# Changing a minibinder against a Bacillaceae competence protein

The target was a competence protein from Bacillaceae.

Target sequence: MTTPILLSYEINRNTMALLPAFHTDYDTIVLESDHTYYVKETSQKMIEKACIEGGSTYKGRGEAVSTLINVHSKIPIPIDPTDHLYIFPTHSPTSMVCVWIFYHHITTFKPLPNSSNKTLITFTNAEQHTLDVSYPTFEKQMQRTSYCIVRLTHRPFERRRRLQVVE

Starting binder: GESDEARLARVTREIFRQFLGEDRLRAWYDVAFVSGDDSPAVREAREEVIAVLEKKIGQLLEWEREADADAAN

The predicted pose of the binder on its target:
């Protein structure tokens, strides 16, 4: 019995990672908490679709984050902050080896002892996965995404400006 | 700007660079093209590598064309 190949996939709160596929019949391997899907649709198309459904384009979200946290490559993307859908790429989005990670599904990440260019991650479902990305790079992307979340969830400037309205 | 032929050549070189730069993908390429073996399994591997490379080239070309269209707007 073969695993079915999906024509498309809708990113949701159970999505943990989007892995590039090197296969004639599908382009993306989707890791969900309880299932793995093989999808003809590219990860980029899935992300672009999810961004629009969340109210803004992928490009617009990237530009906003780039400005907010002063990052100009491998930019984290807030697909839907209310559903905790923040993602980041391990490589340039145009790279064939780019993996997209859902920030809130990572419980731990650590160096792989015998491989300087790999990181061992643990997802919220307790599954472990080895990524072909160095630990310093993965740690940096986690830090950038954390900062993005903080910047998007704190608005002291707007609240302080309201309190300063002249009477 | 860049002609269609020049863009195809550049994108093709970039895709091969990325493919051959990954140990797993380079090993797959070596089995398919460098072994000199002409068994049915090697022929199948060769066809698969070619199909994947062509797909990745096409995807990067489409990405760049979409990016160019967005910049023009």
């Amino acid at each position: 019995m073969t695993t079915p190949i999906l024509l498309s996939y809708e990113i949701n709160r159970n999505t943990m990672a989007l892995l590039p596929a090197f296969h004639t019949d599908y382009d993306t391997i989707v890791l969900e908490s309880d299932h793995t899907y093989y999808v003809k649709e590219t990860s980029q198309k899935m992300i672009e679709k999810a961004c629009i459904e969340g109210g803004s384009t992928y490009k617009g979200r990237g530009e906003a984050v780039s400005t907010l946290i002063n990052v100009h490559s491998k930019i984290p993307i807030p697909i839907d902050p209310t559903d905790h859908l923040y993602i980041f790429p391990t490589h340039s989005p145009t790279s064939m080896v780019c993996v997209w990670i859902f920030y809130h599904h990572i419980t731990t990440f650590k160096p792989l002892p015998n491989s300087s260019n790999k990181t061992l991650i643990t997802f919220t479902n307790a599954e472990q996965h080895t990524l072909d990305v160095s630990y310093p790079t993965f740690e940096k992307q986690m830090q950038r995404t954390s900062y993005c979340i903080v910047r998007l969830t704190h608005r002291p400037f707007e609240r302080r400006r309201r309190l300063q309205v002249v009477e | 700007g860049e002609s269609d032929e020049a863009r195809l050549a550049r994108v093709t070189r970039e895709i091969f660079r990325q493919f051959l730069g990954e140990d797993r993908l380079r090993a797959w390429y070596d089995v398919a093209f460098v072994s000199g073996d002409d068994s049915p399994a090697v022929r199948e591997a060769r066809e698969e590598v070619i199909a994947v490379l062509e797909k990745k080239i096409g995807q990067l070309l489409e990405w760049e064309r979409e990016a160019d269209a967005d910049a023009a707007n």

Every structure here was predicted, and every verdict on binding was computed from those structures rather than measured.

## Trial 1

We began with p.Glu22Asn + p.Glu54Ala. The binder's loop residue Glu22 lay against target Val97, close to the like-charged Asp132, while Glu54 had no steady partner. Given these changes, the model expected improved binding, and this became the current lead. Asn22 hydrogen-bonded to target Asp132, so replacing repulsion with attraction probably helped, though Ala54 may have contributed.

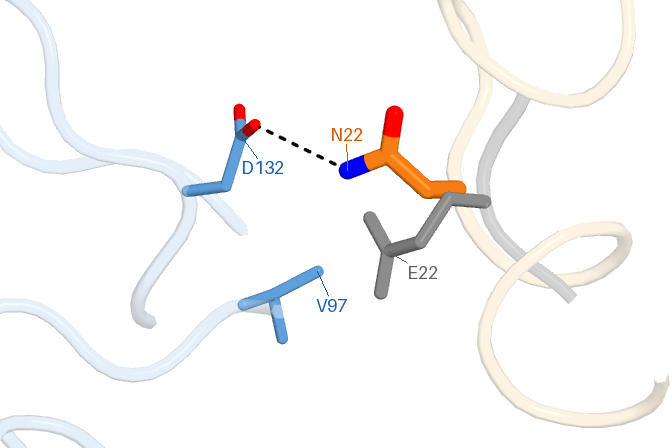
Binder p.Glu22Asn beside target Val97 and Asp132, with the old side chain gray, the new one orange and target residues blue. Throughout, dashed lines are the polar contacts of just the one model drawn; only those that persist from model to model count as bonds in the text.

## Trial 2

Next came p.Trp28Phe + p.Gln59Asn. Trp28, in the binder's second helix, grazed target Phe22; Gln59, in the third, hydrogen-bonded to target Asp27. For this pair, predicted binding was far lower, and as with any trial that brought no gain, we kept the current lead. Asn59 retained the bond, but Phe28 had no steady contact, and binder Lys55 lost its hydrogen bonds to the backbone of target His23 and Thr24. The smaller side chains may have let the binder shift.

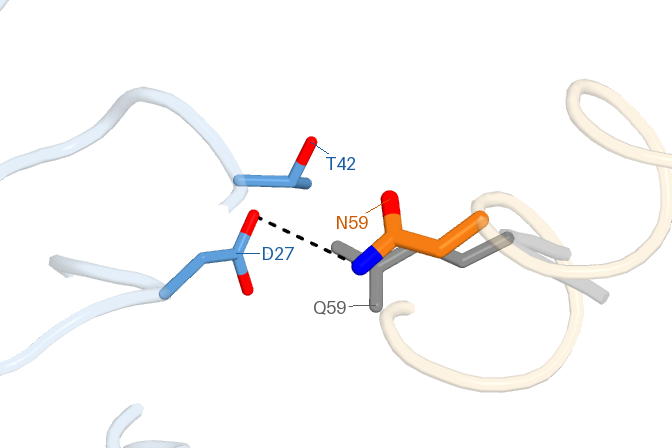
Binder p.Gln59Asn with target Asp27 and Thr42.

## Trial 3

In p.Phe19Leu + p.Arg24Met, the first helix's Phe19 had rested on target Met96, and the second helix's Arg24 had no steady partner. With both included, the binder was predicted to track the current lead closely, and neither was kept. Leu19 only brushed target Met96, but binder Ile15 and Leu25 gained contact there, perhaps compensating. Met24 skimmed target Val97.

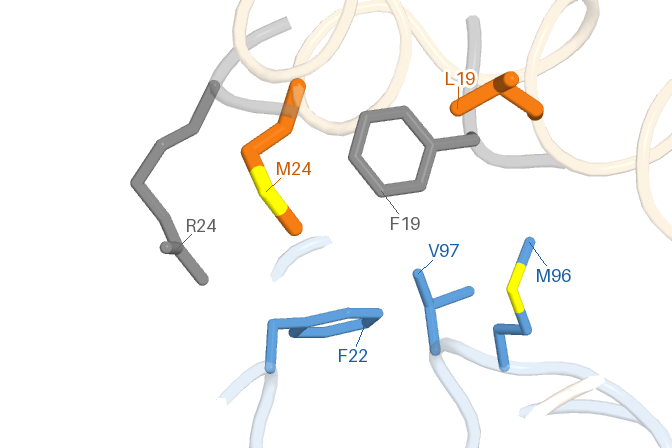
Binder p.Phe19Leu + p.Arg24Met with target Phe22, Met96 and Val97.

## Trial 4

Then came p.Ile15Leu + p.Arg24Asp. Binder Ile15 lightly touched target Met96, and Arg24 held nothing steadily. In silico, the pair lowered affinity sharply. The binder could not be placed reliably, and the old contacts did not explain why. Since methionine had been tolerated at 24, losing arginine alone seemed an unlikely cause.

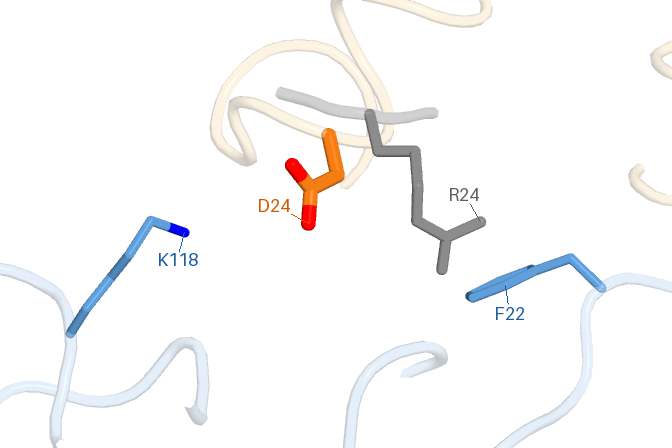
Binder p.Arg24Asp with target Phe22 and Lys118.

## Trial 5

With p.Gln18Met + p.Leu25Asn, we changed a binder glutamine that touched target Ser95 and Met96, hydrogen-bonding to the latter's backbone, and a leucine that met target Phe22. Given both, the model expected greatly diminished binding. No dependable arrangement emerged. Methionine cannot supply glutamine's hydrogen bond, and polar asparagine poorly replaces leucine against a ring; either could have mattered.

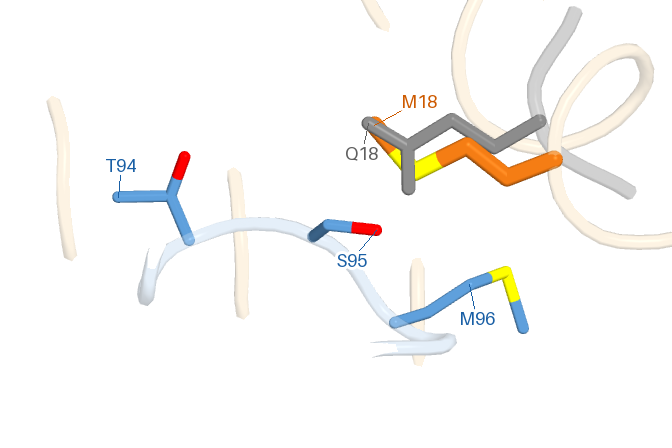
Binder p.Gln18Met with target Thr94, Ser95 and Met96.

## Trial 6

Both changes in p.Val52Leu + p.Glu66Asn fell in the binder's third helix. Val52 nestled against target Phe22 and His23, and Glu66 formed a salt bridge with target Lys45. For this variant, computed binding was much lower. Asn66 lost the bridge, Leu52 reached only Phe22, and binder Lys56 let go of target Ala21 and Phe22. The longer leucine may have crowded this loop.

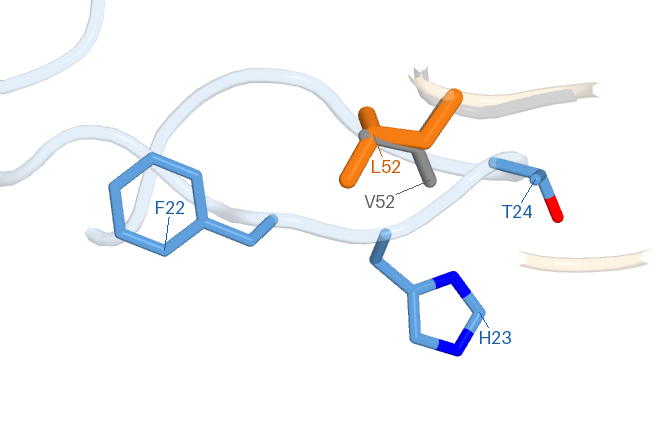
Binder p.Val52Leu with target Phe22, His23 and Thr24.

## Trial 7

Next was p.Ala51Arg + p.Lys55Glu. Binder Ala51 grazed target Thr24. One helical turn along, Lys55 lay against that threonine, hydrogen-bonded to the backbone of target His23 and Thr24, and formed a salt bridge with Asp27. With these included, the binder was expected to underperform the current lead badly. Its placement became uncertain. Glutamate would repel target Asp27 and could not donate those hydrogen bonds, though the bulky arginine might also have interfered.

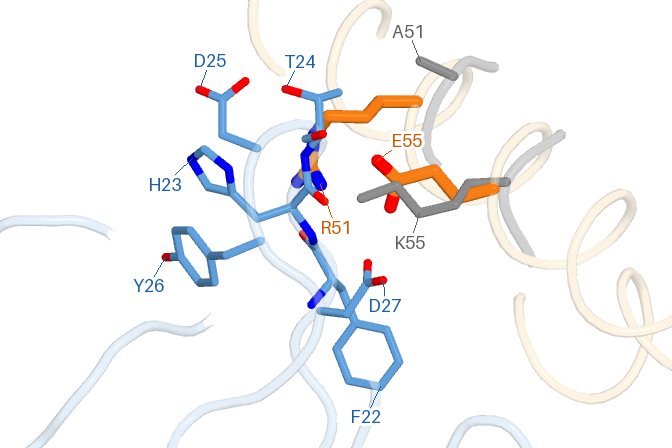
Binder p.Ala51Arg + p.Lys55Glu, laid onto the earlier design's pose, with target residues Phe22 through Asp27.

## Trial 8

The pair p.Gln18Met + p.Lys55Gln revisited the binder's links to target Met96 and to His23, Thr24 and Asp27. In silico, it reduced affinity steeply. The model found no convincing complex. Glutamine can donate hydrogen bonds but cannot form a salt bridge; still, Met18 had appeared in an earlier setback, so the cause remained open.

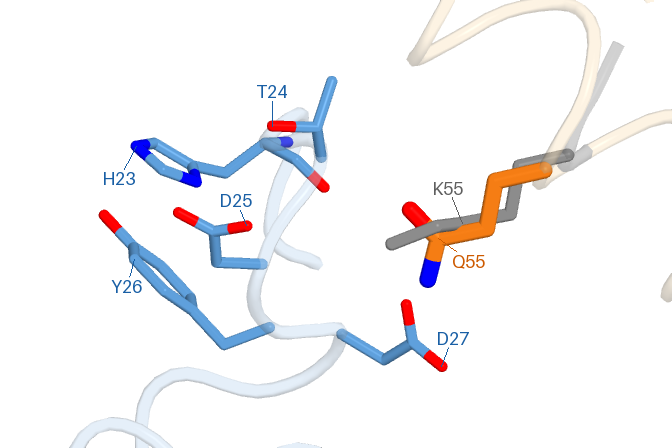
Binder p.Lys55Gln, laid onto the earlier design's pose, with target residues His23 through Asp27.

## Trial 9

In p.Val52Asn + p.Gln59Trp, we replaced the binder's contact with target Phe22 and His23 and its glutamine bond to target Asp27. Given these changes, the model expected severely diminished binding. It could not settle the binder's position. Asparagine probably suited the ring-lined patch poorly, and tryptophan may have been too large.

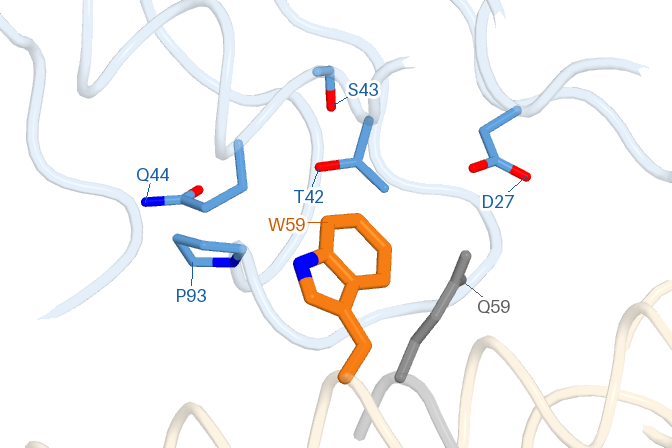
Binder p.Gln59Trp with target Asp27, Thr42, Gln44 and Pro93.

## Trial 10

Then came p.Glu48Ala + p.Lys55Ile. The binder's Glu48 only skimmed target Thr24, while Lys55 held the loop from His23 to Asp27. For this pair, predicted binding was far lower. No reliable fit appeared. Isoleucine offers neither charge nor side-chain hydrogen bonds, making it the likelier cause.

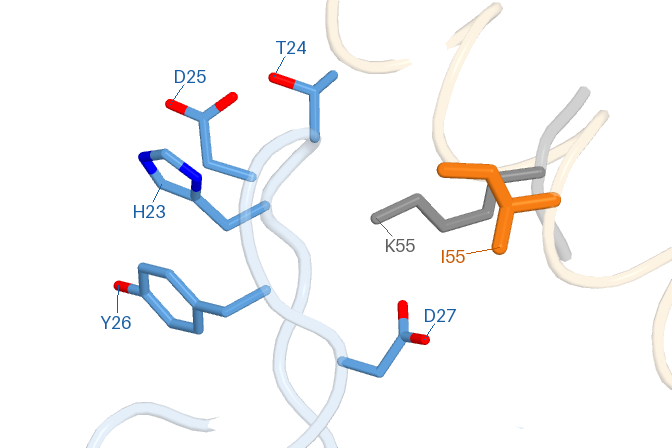
Binder p.Lys55Ile with target residues His23 through Asp27.

## Trial 11

With p.Phe19Ile + p.Leu25Asp, we changed binder residues resting on target Met96 and Phe22, respectively. Carrying both, the binder was predicted to fall far behind the current lead. Where it sat was unclear. Burying aspartate against a hydrophobic ring would be costly, consistent with the earlier Asn25 result, though Ile19 could have shared responsibility.

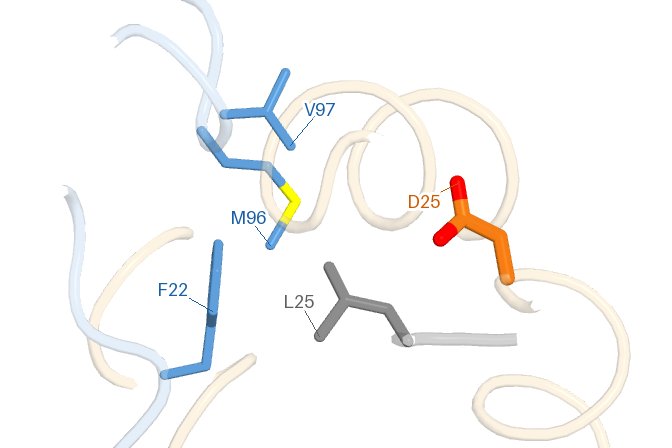
Binder p.Leu25Asp, laid onto the earlier design's pose, with target Phe22, Met96 and Val97.

## Trial 12

Next was p.Lys55Ser + p.Asp70Glu. Binder Lys55 bridged to target Asp27 and the nearby backbone, and Asp70, late in the third helix, brushed target Lys59. In silico, these changes cut affinity heavily. The complex was again poorly defined. Glu70 preserved its charge, so short, neutral Ser55 was the more plausible cause.

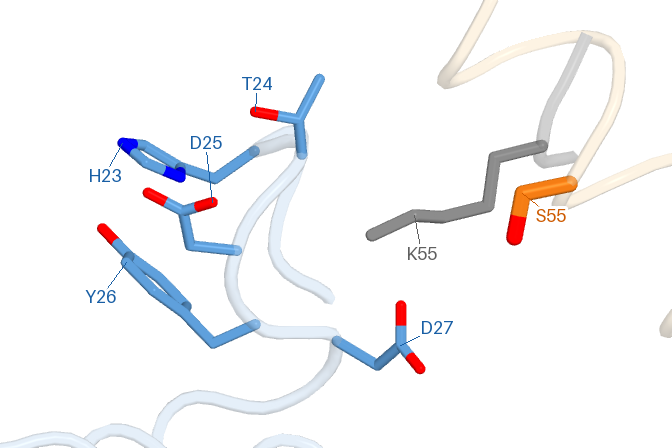
Binder p.Lys55Ser with target residues His23 through Asp27.

## Trial 13

In p.Glu5Ala + p.Ala51Val, the binder's Glu5, early in the first helix, had no steady partner, and Ala51 just reached target Thr24. Given both, the model expected improved binding, and this became the current lead. Val51 sat firmly against target Thr24, as did binder Glu48, while Lys55 gave up its packing there. Binder Gln59 gained target Thr42. Valine's extra methyl groups probably filled a gap, although Ala5, still without contacts, might have helped by favoring a helix.

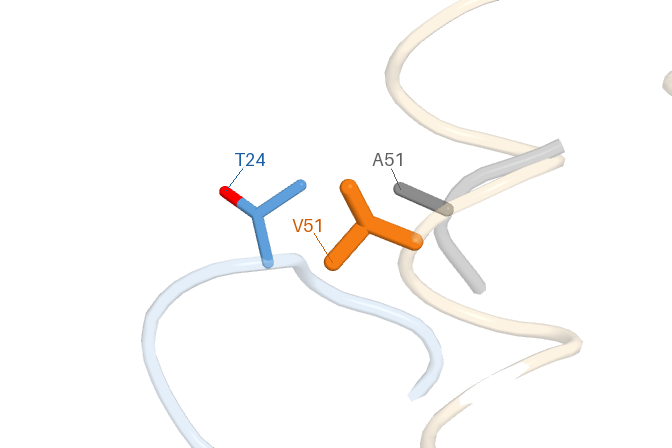
Binder p.Ala51Val with target Thr24.

## Trial 14

Then came p.Leu60Ile + p.Glu62Ser, in the binder's third helix. Leu60 leaned on target Thr94, and Glu62 now formed a salt bridge with target Lys45. For this variant, modelled binding was much lower. Ile60 still met Thr94, but Ser62 had no steady partner. Losing the bridge was a plausible cause, and both new residues are also poorer helix formers.

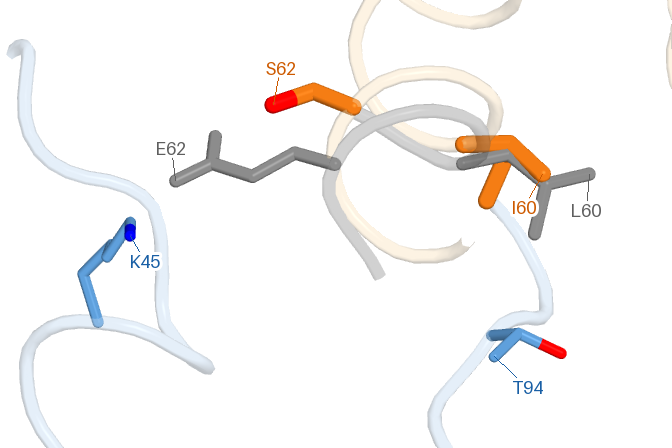
Binder p.Leu60Ile + p.Glu62Ser with target Lys45 and Thr94.

## Trial 15

The next pair was p.Phe19Trp + p.Lys56Ile. Binder Phe19 touched target Met96; Lys56 lay against target Phe22 and Met96 and hydrogen-bonded to the backbone of Ala21. With these included, the binder was expected to trail the current lead by a wide margin. No trustworthy placement emerged. Isoleucine lacks lysine's reach and polar tip, and tryptophan may have crowded the methionine.

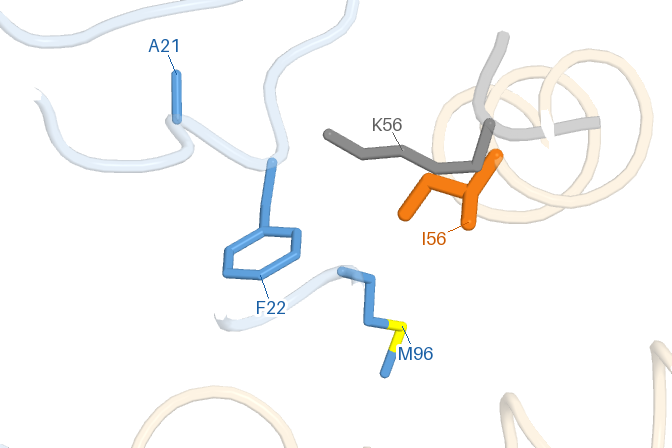
Binder p.Lys56Ile with target Ala21, Phe22 and Met96.

## Trial 16

In p.Lys55Leu + p.Gln59Leu, both original binder residues engaged target Asp27; Lys55 also held the neighboring backbone, and Gln59 touched target Thr42. In silico, the pair lowered affinity drastically. The binder found no clear seat. The leucines would presumably have left the aspartate without its polar partners.

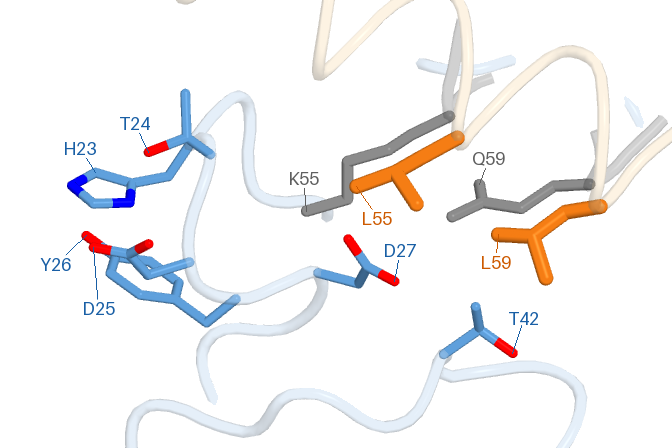
Binder p.Lys55Leu + p.Gln59Leu, laid onto the earlier design's pose, with target His23 through Asp27 and Thr42.

## Trial 17

With p.Val52Leu + p.Gln59Phe, we returned to binder Val52, against target Phe22 and His23, and Gln59, against target Asp27 and Thr42. Given these changes, the model expected diminished binding. Phe59 met target Gln44 instead. Binder Asp70 gained a salt bridge with target Lys59, but Glu62 lost its bridge to target Lys45. As before, Leu52 missed His23 and binder Lys56 lost its bond to target Ala21, suggesting that valine fitted better.

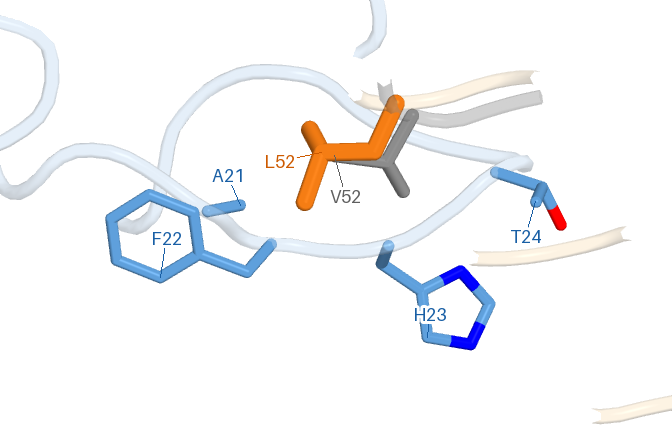
Binder p.Val52Leu with target Ala21, Phe22, His23 and Thr24.

## Trial 18

Next came p.Leu60Phe + p.Trp63Tyr. Binder Leu60 touched target Thr94, and Trp63 lay among target Gln44, Tyr58, Pro93 and Thr94. For this pair, predicted binding was higher, making it the current lead. Both rings preserved those contacts, Tyr63 added a hydrogen bond to target Tyr58, and the backbone of binder Ala67 bonded to target Lys59. A ring bearing a hydroxyl seemed to suit this partly polar site, though Phe60 may have shared the credit.

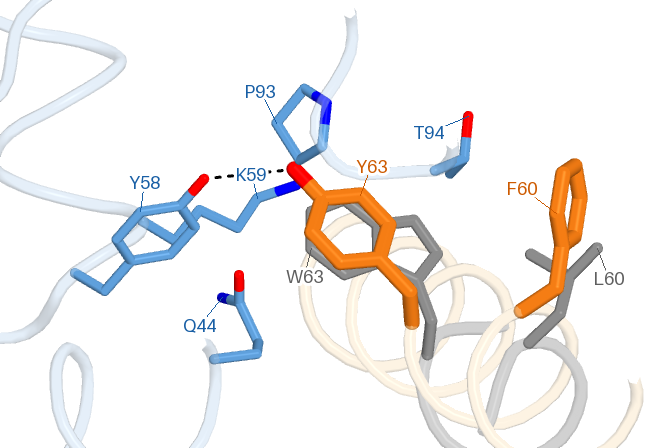
Binder p.Leu60Phe + p.Trp63Tyr with target Gln44, Tyr58, Lys59, Pro93 and Thr94.

## Trial 19

The changes p.Val51Ala + p.Phe60Leu restored starting residues where the binder met target Thr24 and Thr94. With both included, the binder was predicted to underperform the current lead, which we kept. Leu60 still touched Thr94, but Ala51 only grazed Thr24, and binder Glu48 lost contact there too. At least one of the larger side chains apparently helped, and the contacts pointed more toward Val51.

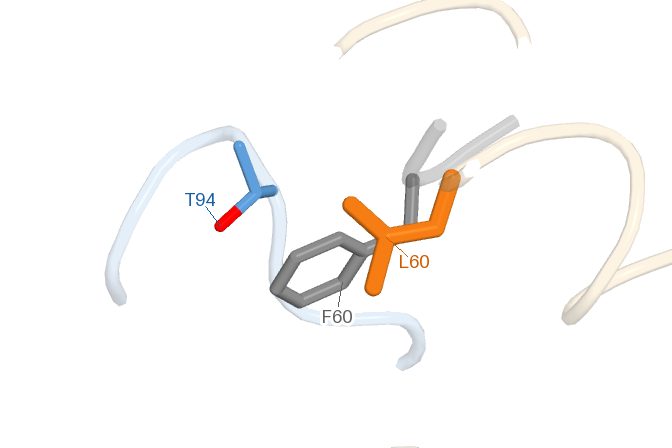
Binder p.Phe60Leu with target Thr94.

## What this target wants from a binder

The best design came from trial 18 and carried p.Glu5Ala + p.Glu22Asn + p.Ala51Val + p.Glu54Ala + p.Leu60Phe + p.Trp63Tyr. Its interface was modelled confidently, and its predicted binding far exceeded that of the start.

Final binder: GESDAARLARVTREIFRQFLGNDRLRAWYDVAFVSGDDSPAVREAREEVIVVLAKKIGQFLEYEREADADAAN

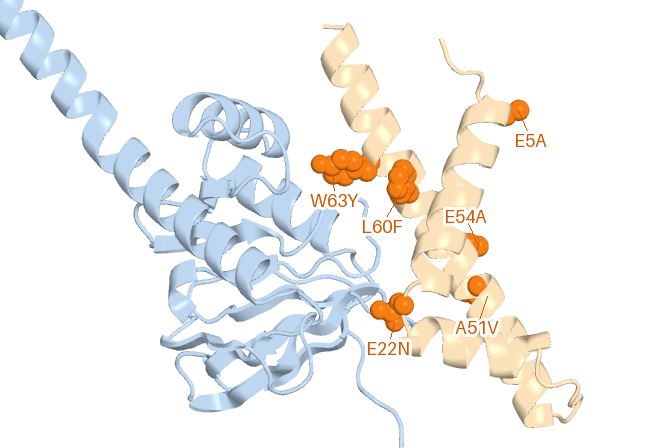
The final complex, with the target pale blue, the binder pale orange and side chains that differ from the start as orange spheres.

Because changes came in pairs, the lessons for single positions remained inferences. The predictions favored lysine at binder position 55, facing target Asp27 and the His23 and Thr24 backbone; every variant replacing it fared far worse. They also favored Lys56 reaching target Ala21, Gln18 bonding to the backbone of target Thr94 and Met96, Gln59 beside target Thr42, and an acidic partner for target Lys45, finally Glu62.

Around target Phe22 and Met96, they favored hydrophobic cover from binder Ile15, Phe19, Leu25 and Trp28, with leucine tolerable at 19. Compact valines suited binder positions 51 and 52, against target Phe22 through Thr24. Binder Phe60 suited target Thr94, and Tyr63 offered both a ring and a hydrogen bond to target Tyr58.

The predictions argued against an acid at binder position 22 near target Asp132, polar residues at 25 or 52, a longer side chain at 52, and trading the polar groups at 18, 55, 56 or 59 for purely hydrophobic ones.